User: Which surface of the target does this nanobody cover? The target is an Hpt domain-containing protein from Novosphingobium.

Target sequence: MAYLGEAIDAHLVRALGDDPELRRELRRAFLDSALAALDLMQRARCDANWRQAAERLKGLAATFHGDELITLADEAIAGVPGDPAIVRRIRRLLDEIDPAA

Starting nanobody: QVQLVESGGGSVQAGGSLRLSCAASGQTSSIRIIGWFRQAPGKEREGVAALLIMIDFPYYADSVKGRFTVSLDNAKNTVYLQMNSLKPEDTALYYCAAQLEGITYPTDENDYDYWGQGTQVTVSA

Backbone model:
Amino acid sequence: MAYLGEAIDAHLVRALGDDPELRRELRRAFLDSALAALDLMQRARCDANWRQAAERLKGLAATFHGDELITLADEAIAGVPGDPAIVRRIRRLLDEIDPAA
Amino acid sequence: QVQLVESGGGSVQAGGSLRLSCAASGQTSSIRIIGWFRQAPGKEREGVAALLIMIDFPYYADSVKGRFTVSLDNAKNTVYLQMNSLKPEDTALYYCAAQLEGITYPTDENDYDYWGQGTQVTVSA
Repeated sequence: MAYLGEAIDAHLVRALGDDPELRRELRRAFLDSALAALDLMQRARCDANWRQAAERLKGLAATFHGDELITLADEAIAGVPGDPAIVRRIRRLLDEIDPAA
Repeated sequence: QVQLVESGGGSVQAGGSLRLSCAASGQTSSIRIIGWFRQAPGKEREGVAALLIMIDFPYYADSVKGRFTVSLDNAKNTVYLQMNSLKPEDTALYYCAAQLEGITYPTDENDYDYWGQGTQVTVSA
């Protein structure tokens, strides 16, 4: 199974061609947005806010073809709101992405 | 199913400004990219700007960088194209378009599934 960063990079190469600067900008924008959505999940005060943040994370993952992140976001949507285990798994996955590469 | 309606076109003198609106309705939560395209008489339609909705990331063709700005008003499901320092060569029928898939090249019209009717922009010398 490819790592999340590799899957996203492969999609970005396919979609945008050989433009390394644009790929770096989009990777950084993806990572920043995904971490913000994860923070909203972690700080959610009700089930609806948890689900909204997890759905946003799923949309980000789908947009960038990050299949492993889609799977984890679906687990968060279907699982217990506030579950710290799924938050840790998602954070570990996002930590694989080097924003400077 | 998405519907797009452009508005805000008109006539201005060179150096002037216009703001175009693209109001979306229907399954708007599925929209991934809103693109702005233009077609001048006798020319092929070309992409000028796009907004990747989920990350609020704008993209601009070189011919409009620094002059055009794209932005989103989520409350109104509307994307704006602010056009400043307009030139006669900006005269065209302007379209907004929506793509519901993942990231594709933002100015490739073949990747957009839904289109508005267009709004005319005329810039006189």

Reply: It covers a largely hydrophobic, helical patch. In CDR2, binder M54 lies against target R56, G59 and L60, I55 against A29 and F64, and F57 against L22, E25 and L26. In CDR3, binder I103 packs against target T63 and F64, with backbone hydrogen bonds to H11 and T63. Numbering is sequential along each chain, not an antibody scheme. Every structure and outcome here is computed rather than measured.

User: Does the first trial, I55T+I103A, improve predicted complementarity?

Reply: No, predicted binding worsens greatly. No reliable pose emerges, so the new contacts are unknown. Both isoleucines touch target F64, and smaller side chains plausibly leave its ring poorly covered. The starting nanobody remains the working design.

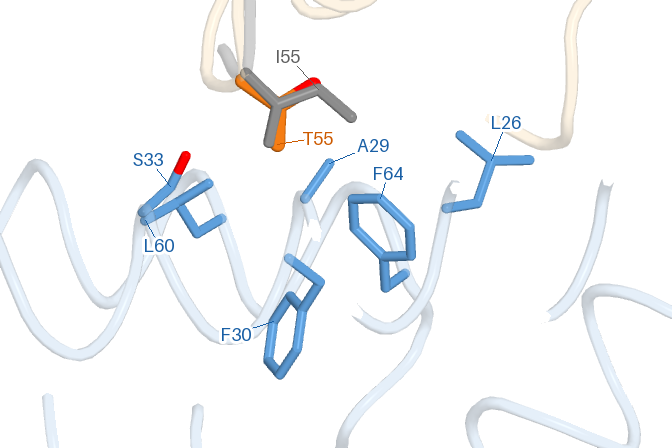
I55T near target A29, L60 and F64, with the old side chain gray, the new one orange and target residues blue. Throughout, dashed lines are the polar contacts of just the one model drawn; the discussion ignores those that don't recur across predictions.

User: True or false: F57A+I103V is predicted to bind less tightly than the working design.

Reply: True, far less tightly, and the model cannot place it confidently. Alanine removes the ring lying across target L22, E25 and L26, while valine shortens the side chain against T63 and F64. Both may sacrifice hydrophobic burial.

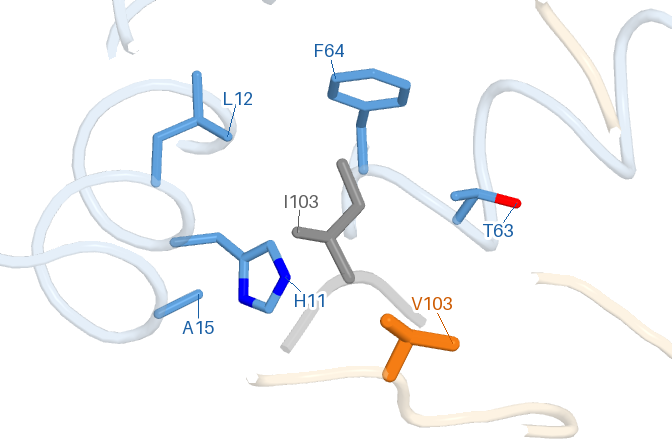
I103V, laid onto the earlier design's pose, near target H11, T63 and F64.

User: Tell me whether I55L+I103S improves predicted affinity.

Reply: No, predicted affinity is steady. Binder L55 trades target A29 for F30 and L60 while keeping F64, but S103 loses the backbone hydrogen bonds and only grazes the target. Binder Y105 shifts from target L16 to hydrogen-bond with R14, and Y59 picks up L16. Gains may offset losses; the working design stays.

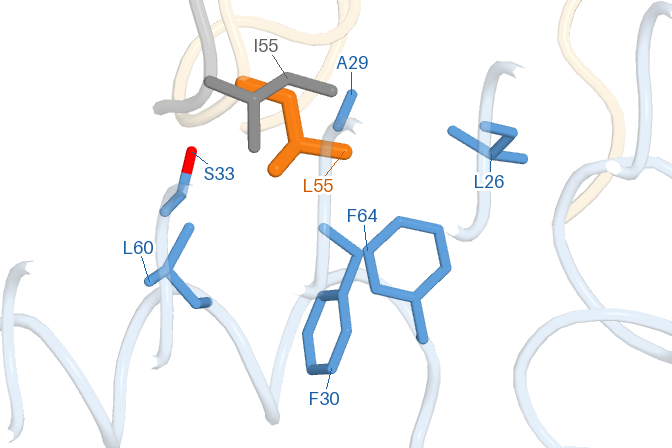
I55L among target F30, L60 and F64.

User: Determine whether predicted binding rises after L52I+T104G.

Reply: Yes, it rises in the model, and both substitutions enter the working design. Binder L52 only brushes target L26, whereas isoleucine, branching nearer the backbone, packs against it. Glycine removes a threonine that scarcely touches target A15 and L16. Closer packing or a freer loop could explain the gain.

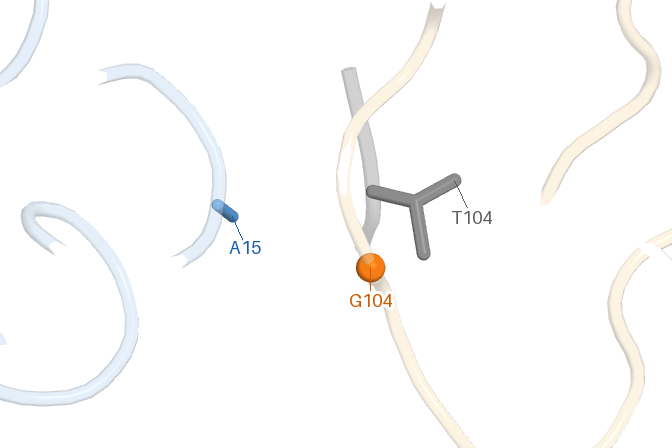
T104G beside target A15.

User: Does I103P+Y105F undermine what the working design does well?

Reply: Yes, it undermines predicted binding. Binder F105 gains packing on target A15, and P103 rests against H11 and H65, but position 103 loses F64 and its backbone hydrogen bonds to H11 and T63. Proline lacks an amide hydrogen and restricts the backbone, which may contribute.

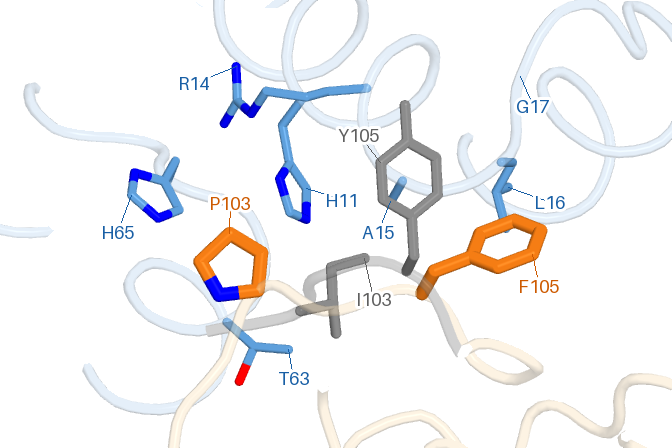
I103P+Y105F near target H11, A15, T63 and H65.

User: Does R32H+F57L improve complementarity in the model?

Reply: No, predicted binding worsens. In CDR1, H32 keeps arginine's packing on target T63, hydrogen-bonds to it and reaches A62. Binder L57 retains target E25 and L26 but loses L22, suggesting that leucine cannot span the surface the ring covers.

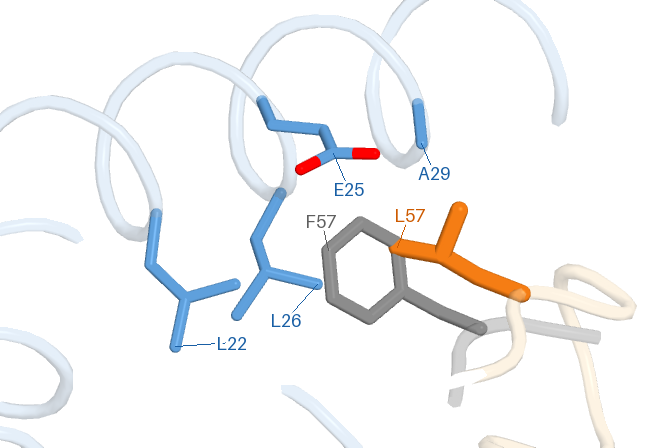
F57L near target L22, E25 and L26.

User: True or false: F57L+I103L is expected to bind less tightly.

Reply: True, the prediction is far weaker, with no trustworthy pose. The ring over target L22 goes again, and the branching changes beside F64. F57L does yield a pose in the previous trial, so ring loss alone is an incomplete explanation.

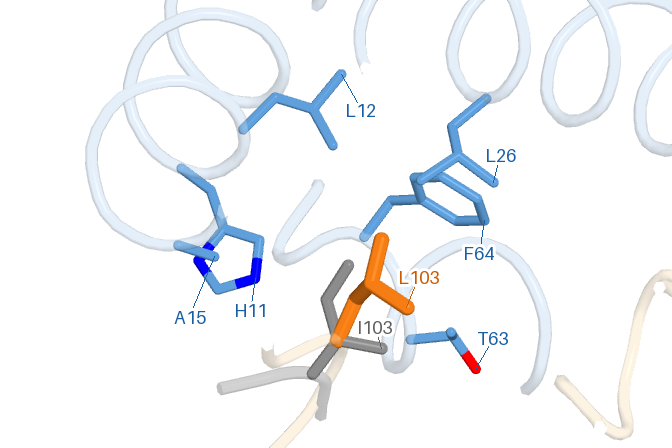
I103L near target H11, T63 and F64.

User: Does R32K+G104I improve predicted affinity?

Reply: No, predicted affinity drops. Binder I104 gains packing on target L12 and F64, but neighboring I103 loses its backbone hydrogen bond to H11, and K32 only skims T63. Added bulk may shift the loop at a cost exceeding the new burial.

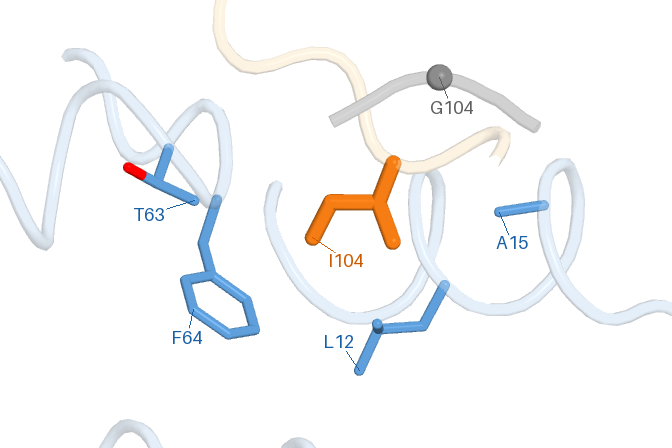
G104I near target L12, A15 and F64.

User: Determine whether modeled binding rises after M54W+I103Y.

Reply: No, it falls steeply in the model, leaving no dependable pose. Flexible M54 fits along target R56, G59 and L60, and I103 sits close against T63 and F64. Large, rigid rings may crowd either site.

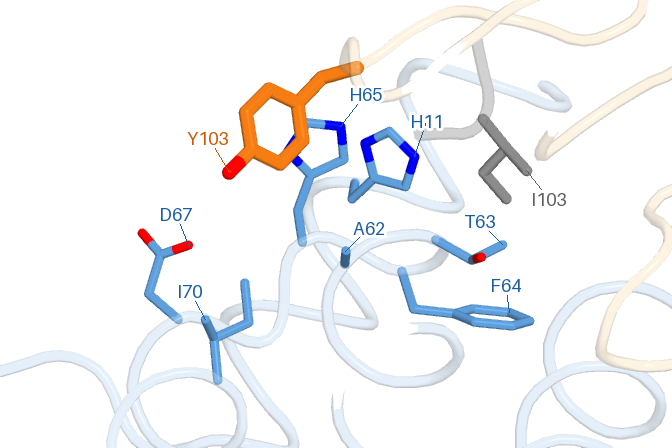
I103Y, laid onto the earlier design's pose, near target H11, T63, F64 and H65.

User: Does I103L+Y105S undermine the working design's predicted binding?

Reply: No, it builds on it substantially in the prediction, and both substitutions are carried forward. Binder L103 keeps the backbone-to-backbone hydrogen bond with target T63, exchanges the H11 bond for one to H65, and loses F64 packing. Serine replaces a tyrosine that by now hardly touches the target. These contacts do not explain so large a gain. I103L also appears in a much weaker variant, so context seems to matter.

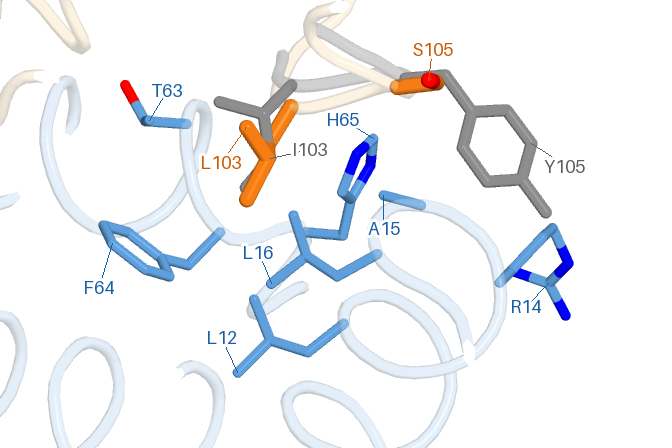
I103L+Y105S near target A15, T63, F64 and H65.

User: Does R32T+L103V improve predicted complementarity?

Reply: No, predicted binding worsens sharply. Short T32 scarcely reaches target T63. Binder V103 packs there and bonds to target H11, but loses the backbone bonds to T63 and H65, while binder M54 loses packing on R56. The shorter side chains may unsettle the neighboring loops.

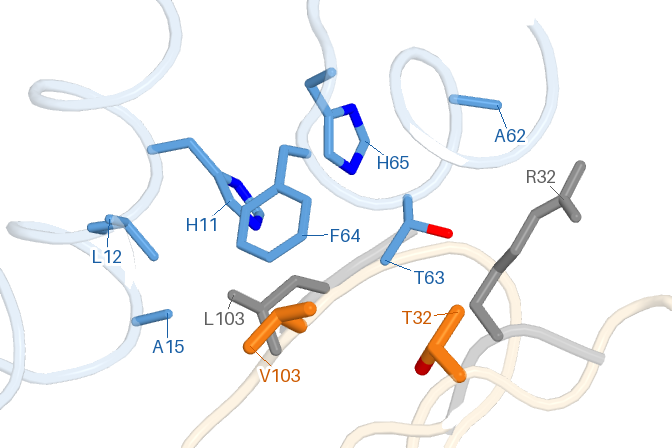
L103V+R32T near target H11, T63 and H65.

User: True or false: M54D+L103I binds less tightly in the model.

Reply: True, it is predicted to bind less tightly. Binder I103 adds packing on target L12 and T63 and a bond to H11. D54 keeps its backbone bond to target R56 and adds a hydrogen bond to T63, but stops packing on R56 and G59. Placing a charge against hydrophobic L60 may outweigh the additions.

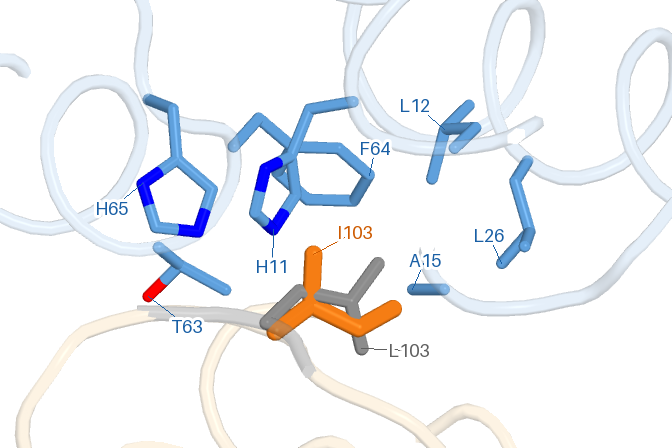
L103I near target H11, L12, T63 and H65.

User: Tell me whether I55Q+Y59V improves expected affinity.

Reply: No, expected affinity drops greatly, and the pose becomes uncertain. Binder Y59 has only a glancing contact with target L22, whereas I55 packs against A29 and F64. A polar amide in that nonpolar spot is the likelier cause, though the pairing prevents certainty.

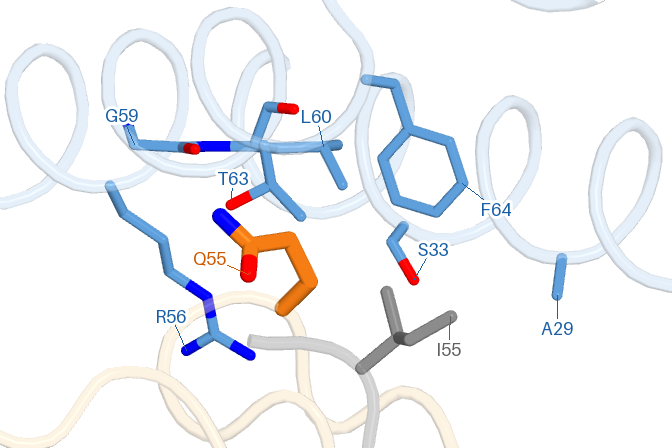
I55Q near target A29, L60 and F64.

User: Determine whether predicted binding rises after L103P+G104L.

Reply: No, the prediction falls a long way. Binder P103 packs on target H11 and L104 bonds to it through the backbone, but the bonds to T63 and H65 disappear, as does binder R32's packing on T63. Exchanging leucine and glycine for proline and leucine probably constrains the loop unfavorably.

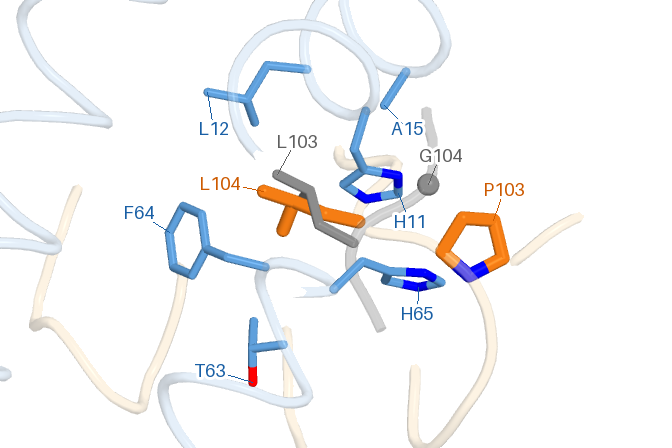
L103P+G104L near target H11, T63 and H65.

User: Does G102S+G104D undermine the modeled interface?

Reply: Yes, it undermines predicted binding severely. Binder S102 gains packing on target T63 and a hydrogen bond to H65, while L103's backbone switches from H65 to H11. D104 brings a charge but little contact. The glycines may permit a loop shape that other residues adopt poorly.

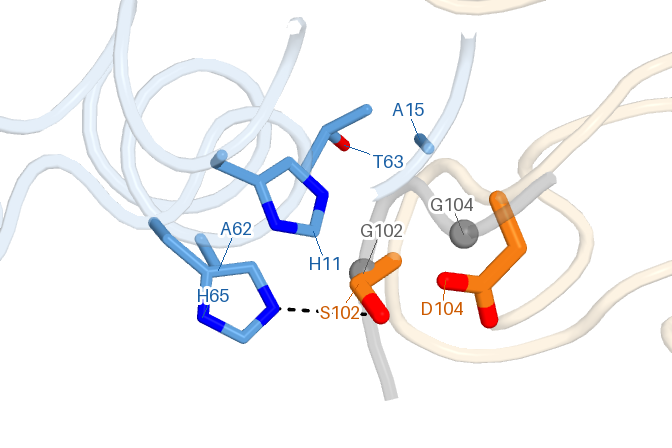
G102S+G104D near target H11, A15, T63 and H65.

User: Does R32T+I55M improve computed complementarity?

Reply: No, computed binding worsens greatly. Binder M55 adds target L26 and F30 to isoleucine's contacts, yet T32 loses packing on T63 and L103 loses its H65 bond. Both R32T variants fare much worse, which suggests, without isolating it, that position 32 needs reach.

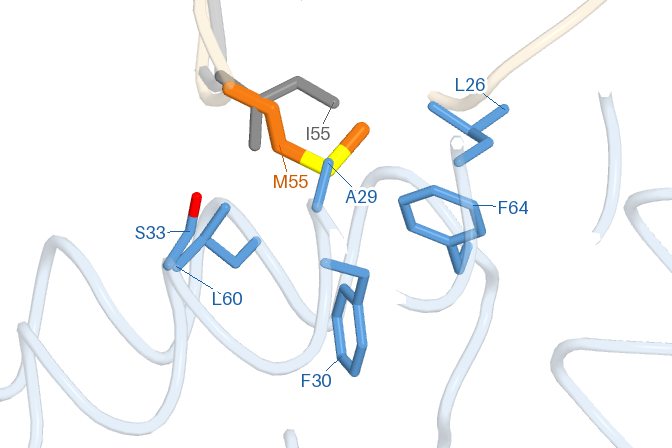
I55M among target L26, A29, F30 and F64.

User: True or false: F57Y+L103P is predicted to bind less tightly.

Reply: True, predicted binding is weaker. Binder Y57 preserves the ring's packing and adds a hydrogen bond to target E25. P103 retains the H65 bond but loses the backbone pairing with target T63, and binder R32 slips off T63. Every proline variant at 103 loses that pairing, a plausible shared cost.

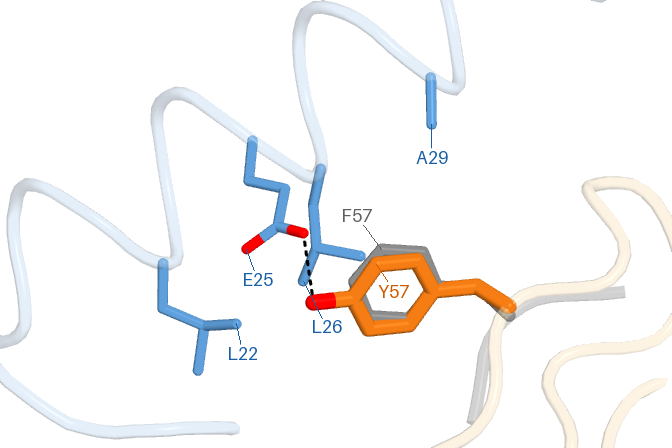
F57Y against target L22, E25 and L26.

User: Does M54H+F57Y improve modeled affinity?

Reply: No, modeled affinity drops. Binder Y57 again bonds to target E25, but H54 loses both the packing and the backbone bond at R56, and L103 trades H65 for H11. Histidine may follow this surface less well than methionine, and the tyrosine hydroxyl shows no evident benefit.

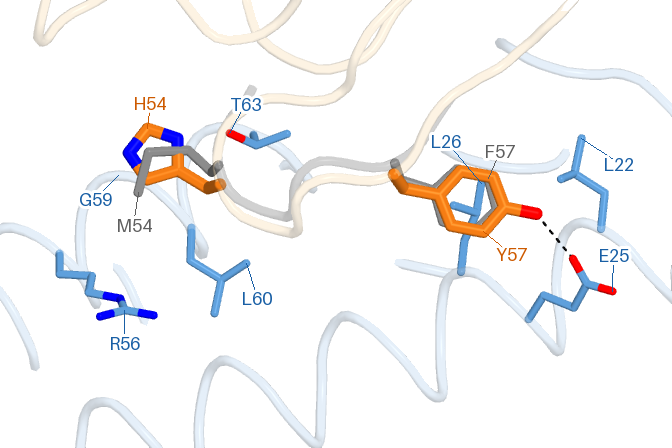
M54H+F57Y near target E25, R56, G59 and L60.

User: Determine whether predicted binding rises after R32K+P106L.

Reply: Yes, it rises in the prediction, and both substitutions are kept. Binder K32 packs on target A62 as well as T63. Position 106 moves from packing on target L16 to packing on A15 and hydrogen-bonding with its backbone, plausibly because leucine supplies the amide hydrogen proline lacks. Binder L103 also gains target A15 and F64, and F57 gains A29. R32K earlier accompanies a loss, so it cannot be credited alone.

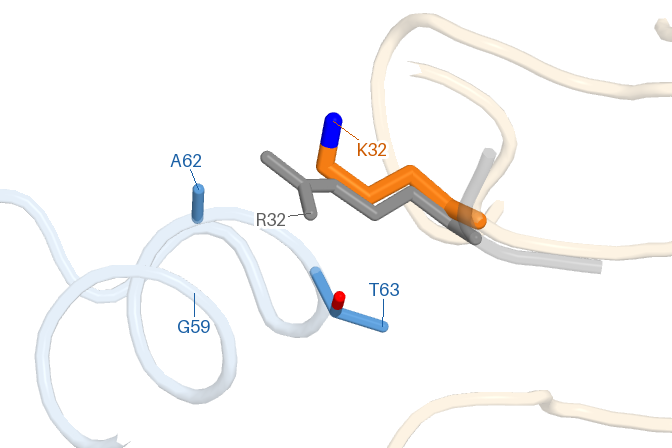
R32K near target G59, A62 and T63.

User: Which design is best overall, and what does this target want from a binder?

Reply: The best combines R32K+L52I+I103L+T104G+Y105S+P106L. It has a confidently modeled interface and is predicted to bind far better than the starting nanobody.

Final sequence: QVQLVESGGGSVQAGGSLRLSCAASGQTSSIKIIGWFRQAPGKEREGVAALIIMIDFPYYADSVKGRFTVSLDNAKNTVYLQMNSLKPEDTALYYCAAQLEGLGSLTDENDYDYWGQGTQVTVSA

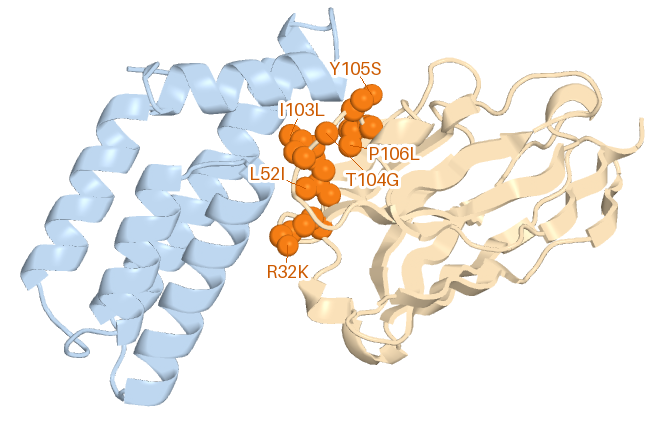
The final complex, with the target pale blue, the binder pale orange and side chains that differ from the start as orange spheres.

The predictions favor a hydrophobic CDR2: I52 against target L26, flexible M54 along R56, G59 and L60, a branched aliphatic residue at 55 against F64, and F57 spanning L22 to A29, with binder Y59 covering target L16 and L22. In CDR1, they favor a long side chain at 32 that reaches target T63.

In CDR3, they favor backbone hydrogen bonds, from L103 to target T63 and H65 and from L106 to A15, with glycines at 102 and 104 and a small serine at 105. At the edge, binder D111 forms a salt bridge with target R14.

They disfavor polar residues at 55, rings or charge at 54, loss of the ring at 57, threonine at 32, proline at 103, and bulk or charge at 104. Because all substitutions come in pairs, these preferences are inferences. Extra contacts often accompany weaker predicted binding, so each substitution is best judged by what it displaces as well as what it adds.